Substitutions in an antibody Fv against a bacterial BrnT family toxin

Target toxin: MPLYFFHWTEDIIEHLTLNGVSPDDFETVVMDEASEVTTSRSTGRPVRIGFTDDGRLLLCVFDWIDDQETEIEPRTAYEIHA

Starting Fv: VH: QVQLQQSGPRLVRPSQTLSLTCAISGDSISNGKYFWSWIRQSPSRGLEWLGRTYYYGSWSNEYAVSVKSRITVNPDTSRNQFTLQLNSVTPEDTALYYCARSSVKNSPGRFEYWGQGTLVTVSS VL: QSALTQPASVSGSPGQSITISCTGTSSDIGRYNYVTWYQQHPDKAPKVLLYYVSLRHSGVSSRFSGSKSGNTASLTISGLQAEDQADYHCSSPASPTQLVFGGGTKLTVL

In silico complex, binder last:
């Protein structure tokens, strides 16, 4: 599994918390090799789609902040319903 | 419940190797979910992270720059434990030594489980 | 020398608010939002208070809050109580593979 550093901002933590998404949820999905790898059609940002430990399906959007793709700035996340 | 139980000698002479063991119960050292760290505490330096071992496709180690020439942290999966070896000790290595666990995914610096601590004195 | 600078001691009276600073560099606190604060009572291991700069660990009172500006993180304790008398430590990554702590702050409640 990839090990990343996540650069959380207070504003992003608060926003995601209101959506019911914790930093731990986000990191779980992004670090899971089973998660779908794609990009946002509107922004071109990297996207990961996968399950939290409690079984919720999340869409997670972030930016790479380094050329080696080891450091991430989270942007948004929300639950996807079937 | 996860518990970390430390063992090892409390008196070490200068130039010798300090060796400590952290035994894990209630979880497996090899499940790949956790960093297994050694941290020490002294009045002059406060808390110092020394290094860690973890399983990610294979076993890996990371060591604090200040000690990386002298330190080894080894997992022992058959005994469900990990060890600290610190070579060539001096009195400046006198400290209260802790082992600790943190999650790889809520990463670094959130040590939620600690051993009981072992006060090691380095003295002639 | 600890990599992060904390005041050696801070004091306050019951009911007051106090703030403990933790100053690093642009390579640690200034770069990463992984500041963790610990409370440590005598003869006990540290316990997590805050993580991700400002998130409270489960069971931690809302009297504890955290923030960061530039290279300095702050722990604020409002409504001081006698049981808050303890040592307080901060930590941050200094790189993807390095963790550093502050030197610790002794809080005395007068």
């Amino acid at each position: 599994m990839p090990l990343y550093f996540f650069h959380w901002t207070e504003d992003i933590i608060e926003h995601l918390t209101l959506n019911g998404v914790s930093p731990d949820d986000f990191e779980t999905v992004v670090m899971d090799e089973a998660s779908e790898v794609t990009t946002s059609r509107s922004t071109g940002r990297p996207v990961r789609i996968g399950f939290t430990d409690d079984g919720r399906l999340l869409l997670c959007v972030f930016d790479w902040i380094d050329d080696q793709e080891t450091e991430i700035e989270p942007r948004t996340a929300y639950e996807i319903h079937a | 419940q996860v518990q970390l139980q430390q063992s090892g000698p409390r008196l070490v002479r200068p130039s010798q190797t300090l060796s400590l063991t952290c035994a894990i119960s209630g979880d497996s050292i090899s499940n790949g979910k956790y960093f297994w760290s050694w941290i020490r505490q002294s009045p002059s330096r406060g808390l110092e992270w020394l290094g860690r071992t973890y399983y990610y496709g294979s076993w890996s180690n990371e060591y604090a720059v200040s000690v990386k020439s002298r330190i080894t942290v080894n997992p022992d999966t058959s005994r469900n434990q990990f060890t600290l070896q610190l070579n060539s000790v001096t009195p400046e290595d006198t400290a209260l030594y802790y082992c600790a666990r943190s999650s790889v995914k809520n990463s670094p610096g959130r040590f939620e489980y600690w051993g009981q601590g072992t006060l090691v004195t380095v003295s002639s | 020398q600890s990599a992060l600078t904390q005041p050696a001691s801070v004091s306050g009276s019951p009911g007051q608010s106090i703030t403990i600073s933790c100053t690093g560099t642009s390579s640690d606190i200034g770069r990463y939002n992984y500041v963790t604060w610990y409370q440590q009572h005598p003869d006990k291991a540290p316990k997590v208070l805050l993580y991700y700069v400002s998130l409270r660990h489960s069971g931690v009172s809302s009297r504890f809050s955290g923030s960061k500006s530039g290279n300095t993180a702050s722990l604020t304790i409002s409504g001081l109580q006698a049981e808050d008398q303890a040592d307080y430590h901060c930590s941050s990554p200094a790189s993807p593979t390095q963790l550093v702590f502050g030197g610790g702050t002794k809080l005395t409640v007068l």

The site comprises the target's N-terminal stretch, including L3, F5 and W8, and a nearby helical surface bearing P23, D24 and E27. Binder residues are marked VH or VL and numbered sequentially along each chain. All structures and binding effects here are computed predictions, and experiments might show otherwise. Each mutant is made from and compared with the baseline, the best design so far.

1. VH Y54 rests on target L3, VH Y56 contacts M1 and P2, and VH S107 grazes E27. What follows from Y to S at position 54, Y to T at 56 and S to N at 107? Result: Predicted affinity is about unchanged, and the baseline stays. VH T56 meets target L3, while the other two make no steady contact. These CDR-H2 rings appear dispensable in this combination.

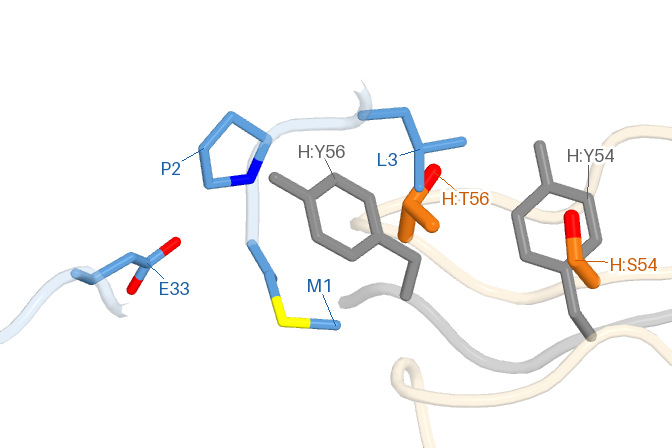
VH Y to S at 54 and Y to T at 56, with old side chains gray, new ones orange, and target M1, P2, L3 and E33 blue. Only one of the repeated predictions is pictured each time, with dashes for its possible hydrogen bonds; only those that persist from model to model count as bonds in the text.

2. VH S107, in CDR-H3, only brushes target E27. What does S to R at position 107 do? Result: Predicted affinity rises, and this mutant becomes the baseline. The arginine lightly touches target L3, Y4 and F5. Its reach may help, though such faint contacts explain little.

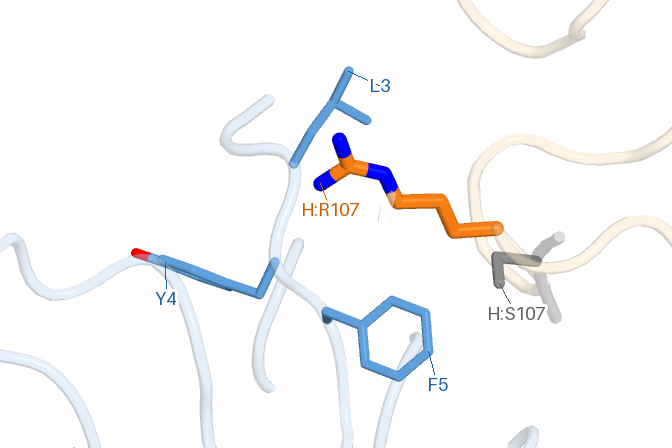
VH S to R at 107, beside target L3, Y4 and F5.

3. VH P108 lies against target F5 in the starting design. How does P to I at position 108 fare? Result: It ranks about level and is not kept. The isoleucine has no steady contact, while VH Y56 trades packing on target L3 for a hydrogen bond to E33. Gains and losses may cancel.

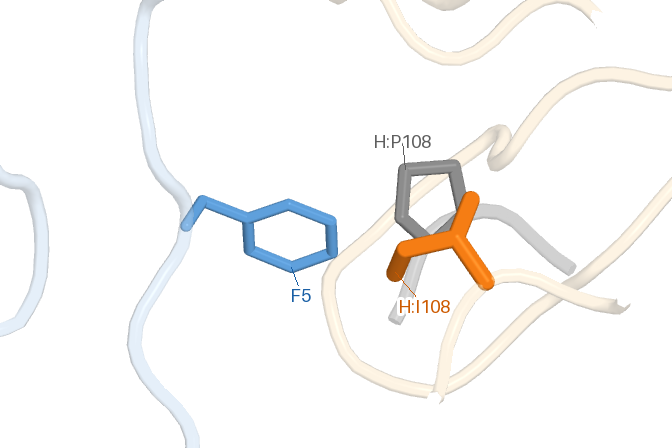
VH P to I at 108, beside target F5.

4. VH R107 skims target L3, Y4 and F5. What happens with R to H at position 107? Result: The mutant is a poorer predicted binder, so arginine stays. Histidine only grazes target E27, as serine did. Shorter and mostly uncharged, it probably cannot match arginine's reach toward the N-terminal stretch.

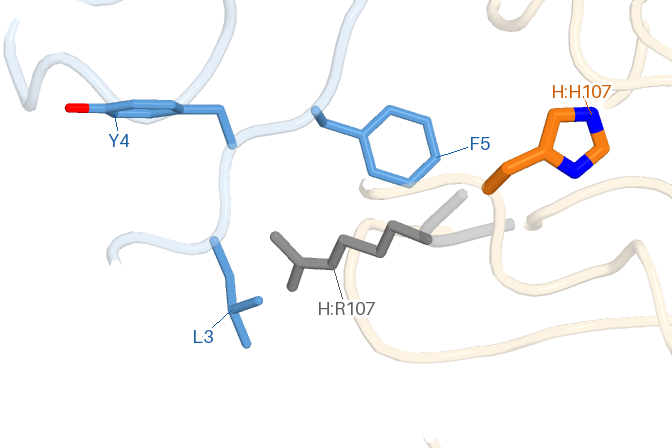
VH R to H at 107, with target L3, Y4 and F5.

5. VL Y32 contacts target F5 and H7, and VL P96 contacts F5. VL Y34 lies on target F5, F6 and W8 and hydrogen-bonds to the F6 backbone, W8 and E27. What of Y to W at position 32, Y to D at 34 and P to T at 96? Result: Predicted binding is much the same, and the baseline holds. VL D34 loses steady contact, VL W32 retains target H7, and VL T96 meets F5 and E71. New packing, including VL L55 on target I13, may compensate, but the contacts do not fully explain this tolerance.

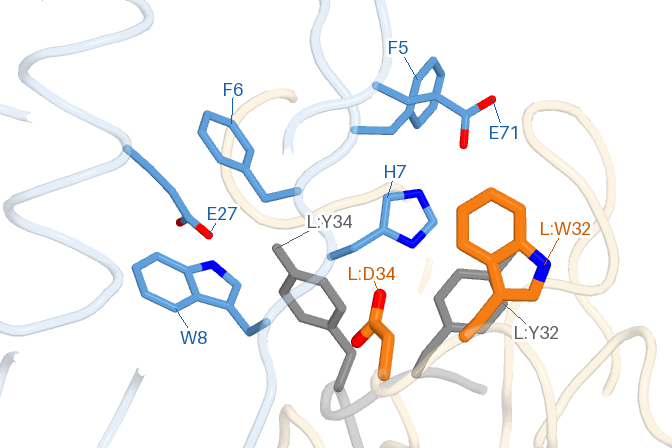
VL Y to W at 32 and Y to D at 34, with target F5, F6, H7, W8, E27 and E71.

6. VH R110, in CDR-H3, forms a salt bridge with target D24. What is the effect of R to S at position 110? Result: Predicted affinity falls, and arginine is retained. Serine makes no steady contact, and VL Y52 also loses its hydrogen bond to target D24. That carboxylate seems to favor a long, positive partner.

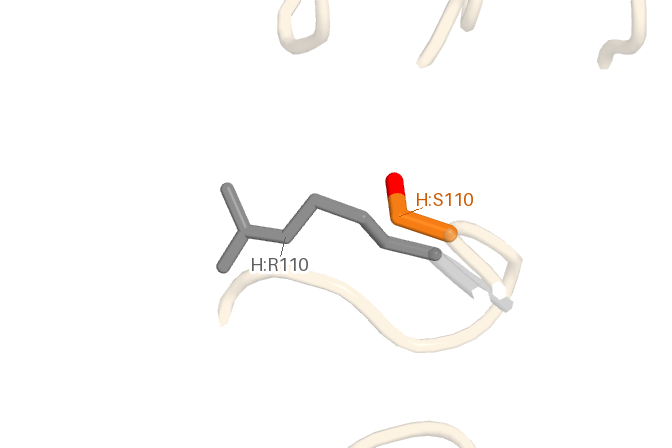
VH R to S at 110, with the old binder overlaid on the new pose and no target residue near enough to draw.

7. VL L55, in CDR-L2, sits against target P23. How does L to F at position 55 compare? Result: It is predicted to improve binding and joins the baseline. Phenylalanine spans target I13 and P23. The broader ring likely covers this nonpolar patch better, outweighing packing lost elsewhere.

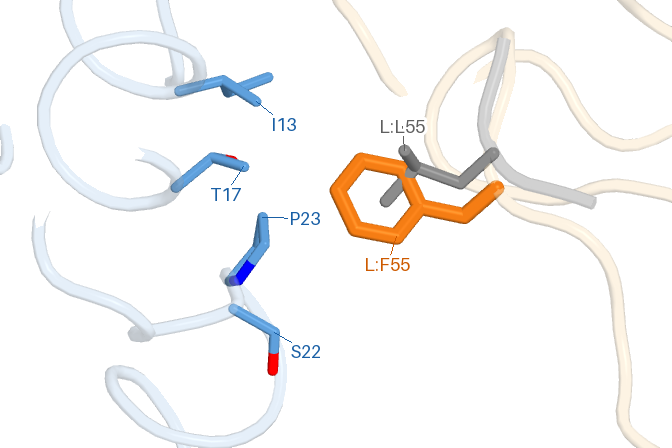
VL L to F at 55, with target I13, T17, S22 and P23.

8. VH N106, in CDR-H3, makes glancing contact with target E27. What comes of N to L at position 106? Result: The mutant ranks lower and is dropped. Leucine presses on target D24, while the VH R110 salt bridge to D24 and the VL Y34 hydrogen bond to E27 disappear. A greasy side chain probably disturbs these polar pairings more than gains elsewhere can offset.

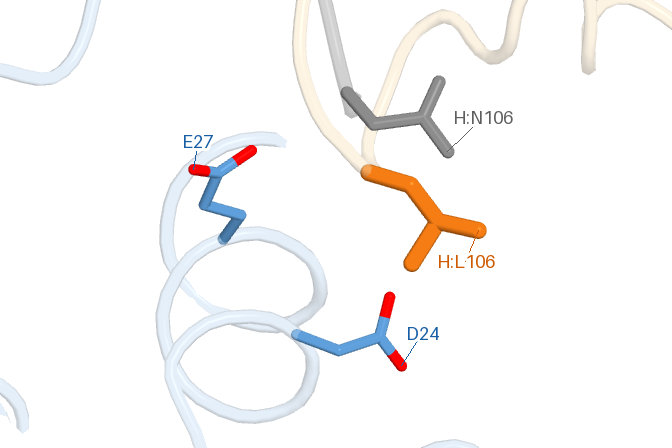
VH N to L at 106, near target D24 and E27.

9. VL F55 covers target I13 and P23. What does F to V at position 55 bring? Result: Predicted affinity is far lower, so phenylalanine remains. Valine holds neither contact and is probably too short for a patch that leucine partly reaches.

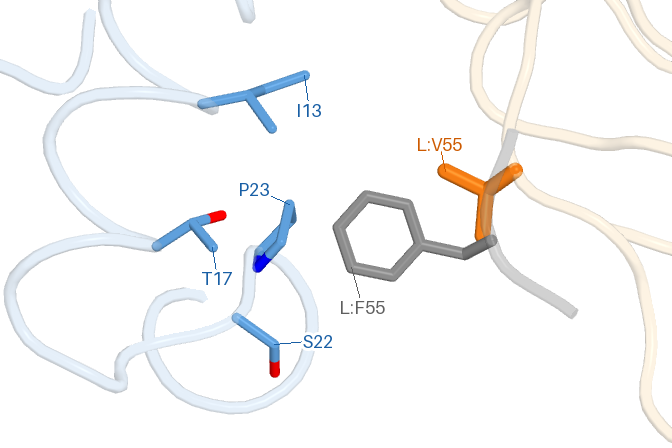
VL F to V at 55, with target I13, T17, S22 and P23.

10. VH N106 still just brushes target E27. What about N to G at position 106? Result: This is a better predicted binder and the new baseline. The glycine backbone hydrogen-bonds to target E27. Removing the side chain plausibly gives the loop the room or flexibility to approach the carboxylate.

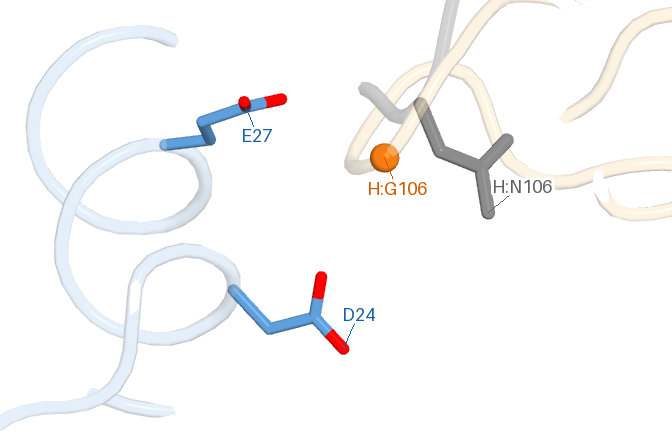
VH N to G at 106, near target D24 and E27.

11. VH F35, in CDR-H1, leans on target L3, while VL P93 and T97, in CDR-L3, have no steady contact in this baseline. What follows from F to L at position 35, P to A at 93 and T to N at 97? Result: Predicted affinity is higher, and all three are carried forward. VH L35 only skims target L3, and neither VL position engages, but VH R107 gains a hydrogen bond to the L3 backbone. The loops may settle differently, though no single substitution can be credited.

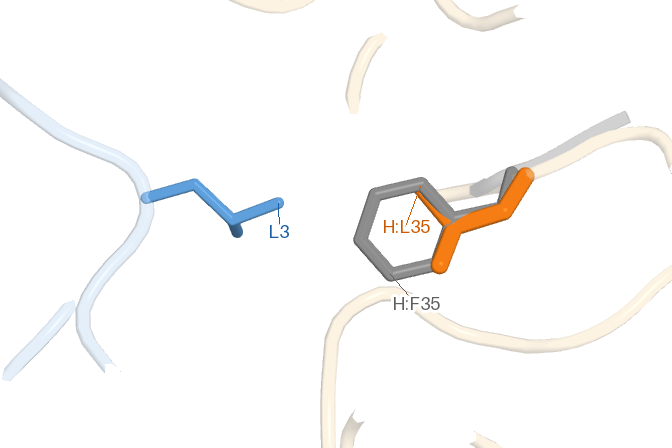
VH F to L at 35, beside target L3.

12. VL Y32, in CDR-L1, rests on target F5. How does Y to R at position 32 fare? Result: Predicted affinity falls sharply, and tyrosine stays. Arginine merely grazes target F5 and H7, and VH R107 also loses its packing on F5. An aromatic face likely suits this spot, consistent with the tolerance of tryptophan in mutant 5.

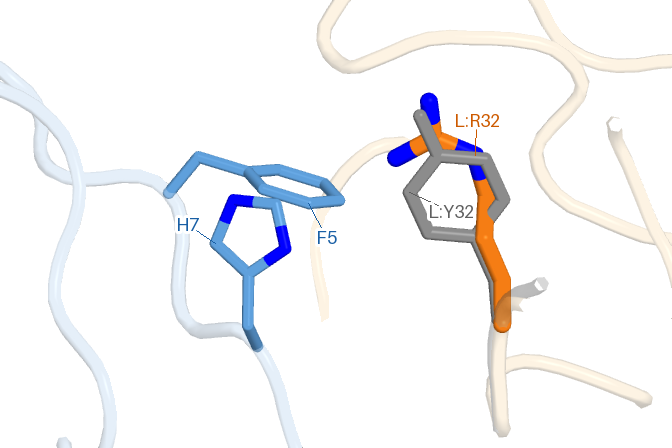
VL Y to R at 32, with target F5 and H7.

13. VH Y54 lies against target L3. What does Y to F at position 54 do? Result: Predicted binding hardly moves, leaving the baseline in place. Phenylalanine keeps that contact, although VH R107 no longer packs against target F5. The hydroxyl appears to add little beside a leucine.

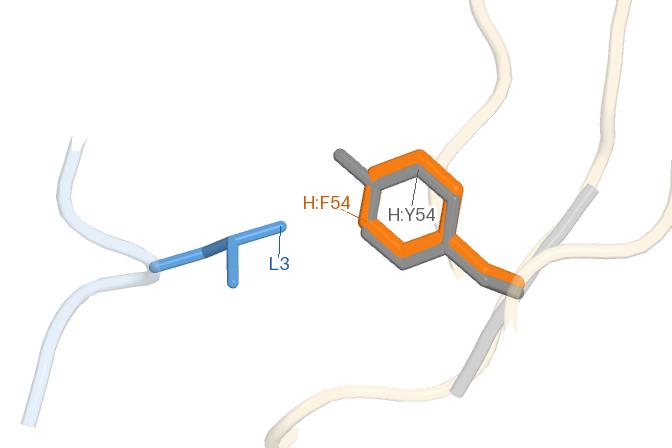
VH Y to F at 54, beside target L3.

14. VL F55 contacts target I13 and P23. What happens with F to Y at position 55? Result: The two rank about equally, and phenylalanine is kept. Tyrosine preserves both contacts, adds target S22 and hydrogen-bonds to T17. The ring probably supplies the benefit, with the new bond only repaying the cost of displacing water.

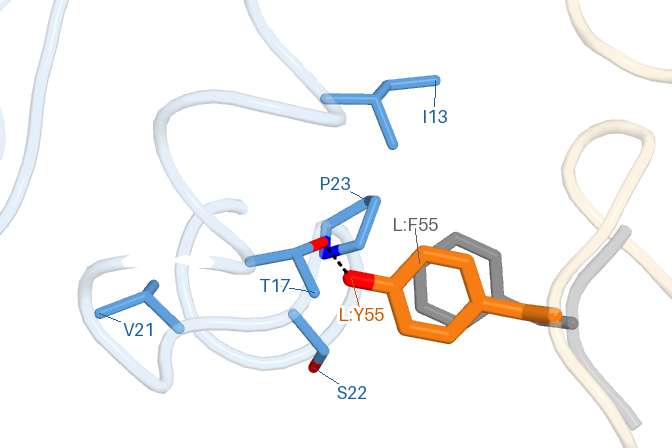
VL F to Y at 55, with target I13, T17, V21, S22 and P23.

15. VH K105 forms a salt bridge with target D53 and packs and hydrogen-bonds with T28. The VH G106 backbone bonds to target E27, and VL Y52 engages P23, D24 and E27. What of K to P at position 105, G to R at 106 and Y to N at 52? Result: Together they are predicted to impair binding severely, and none is kept. No reliable bound arrangement emerges, so new contacts cannot be assigned. Lost polar pairings and a stiffer, more crowded CDR-H3 are plausible causes that cannot be separated.

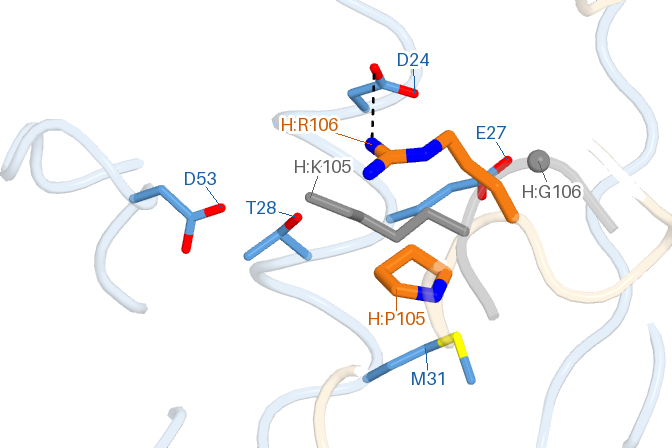
VH K to P at 105 and G to R at 106, with target D24, E27, T28, M31 and D53.

16. VL Y52, in CDR-L2, lies on target P23 and D24 and hydrogen-bonds to D24 and E27. What is the effect of Y to E at position 52? Result: Predicted affinity is lower, and the baseline stands. Glutamate puts a negative charge near both acids, probably replacing hydrogen bonding with repulsion.

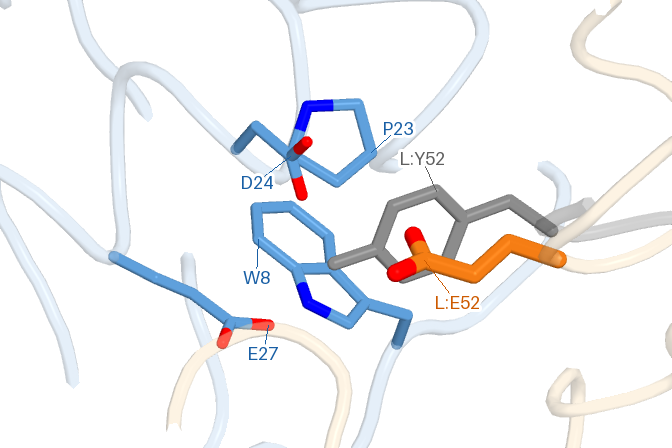
VL Y to E at 52, with target W8, P23, D24 and E27.

The best design overall is mutant 11, which ranks far higher than the start and has a confidently predicted interface. It carries VH L35, G106 and R107 with VL F55, A93 and N97.

Final Fv: VH: QVQLQQSGPRLVRPSQTLSLTCAISGDSISNGKYLWSWIRQSPSRGLEWLGRTYYYGSWSNEYAVSVKSRITVNPDTSRNQFTLQLNSVTPEDTALYYCARSSVKGRPGRFEYWGQGTLVTVSS VL: QSALTQPASVSGSPGQSITISCTGTSSDIGRYNYVTWYQQHPDKAPKVLLYYVSFRHSGVSSRFSGSKSGNTASLTISGLQAEDQADYHCSSAASPNQLVFGGGTKLTVL

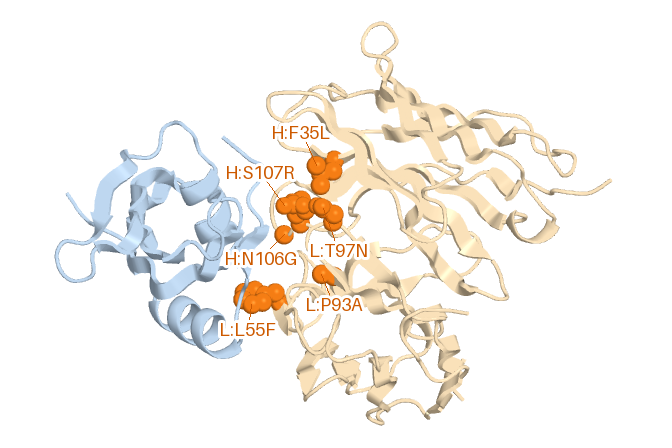
The final complex, with the target pale blue, the binder pale orange and side chains that differ from the start as orange spheres.

At the target's acidic surface, the predictions favor positive charges and hydrogen-bond donors: VH R110 for D24, VL Y52 for D24 and E27, and glycine at VH 106 to offer E27 its backbone. VH K105 pairs with target D53, though its contribution is never isolated. On the nonpolar surfaces, they favor phenylalanine or tyrosine at VL 55 over target I13 and P23, an aromatic ring at VL 32 near F5, and a long arginine at VH 107 reaching L3 and F5. VH 54, 56 and 108 seem more forgiving, as does VL 34 in one combination despite its extensive contacts.

The predictions argue against a short side chain at VL 55 or VH 110, arginine at VL 32, histidine at VH 107, nonpolar bulk at VH 106, and negative charge facing target D24 and E27.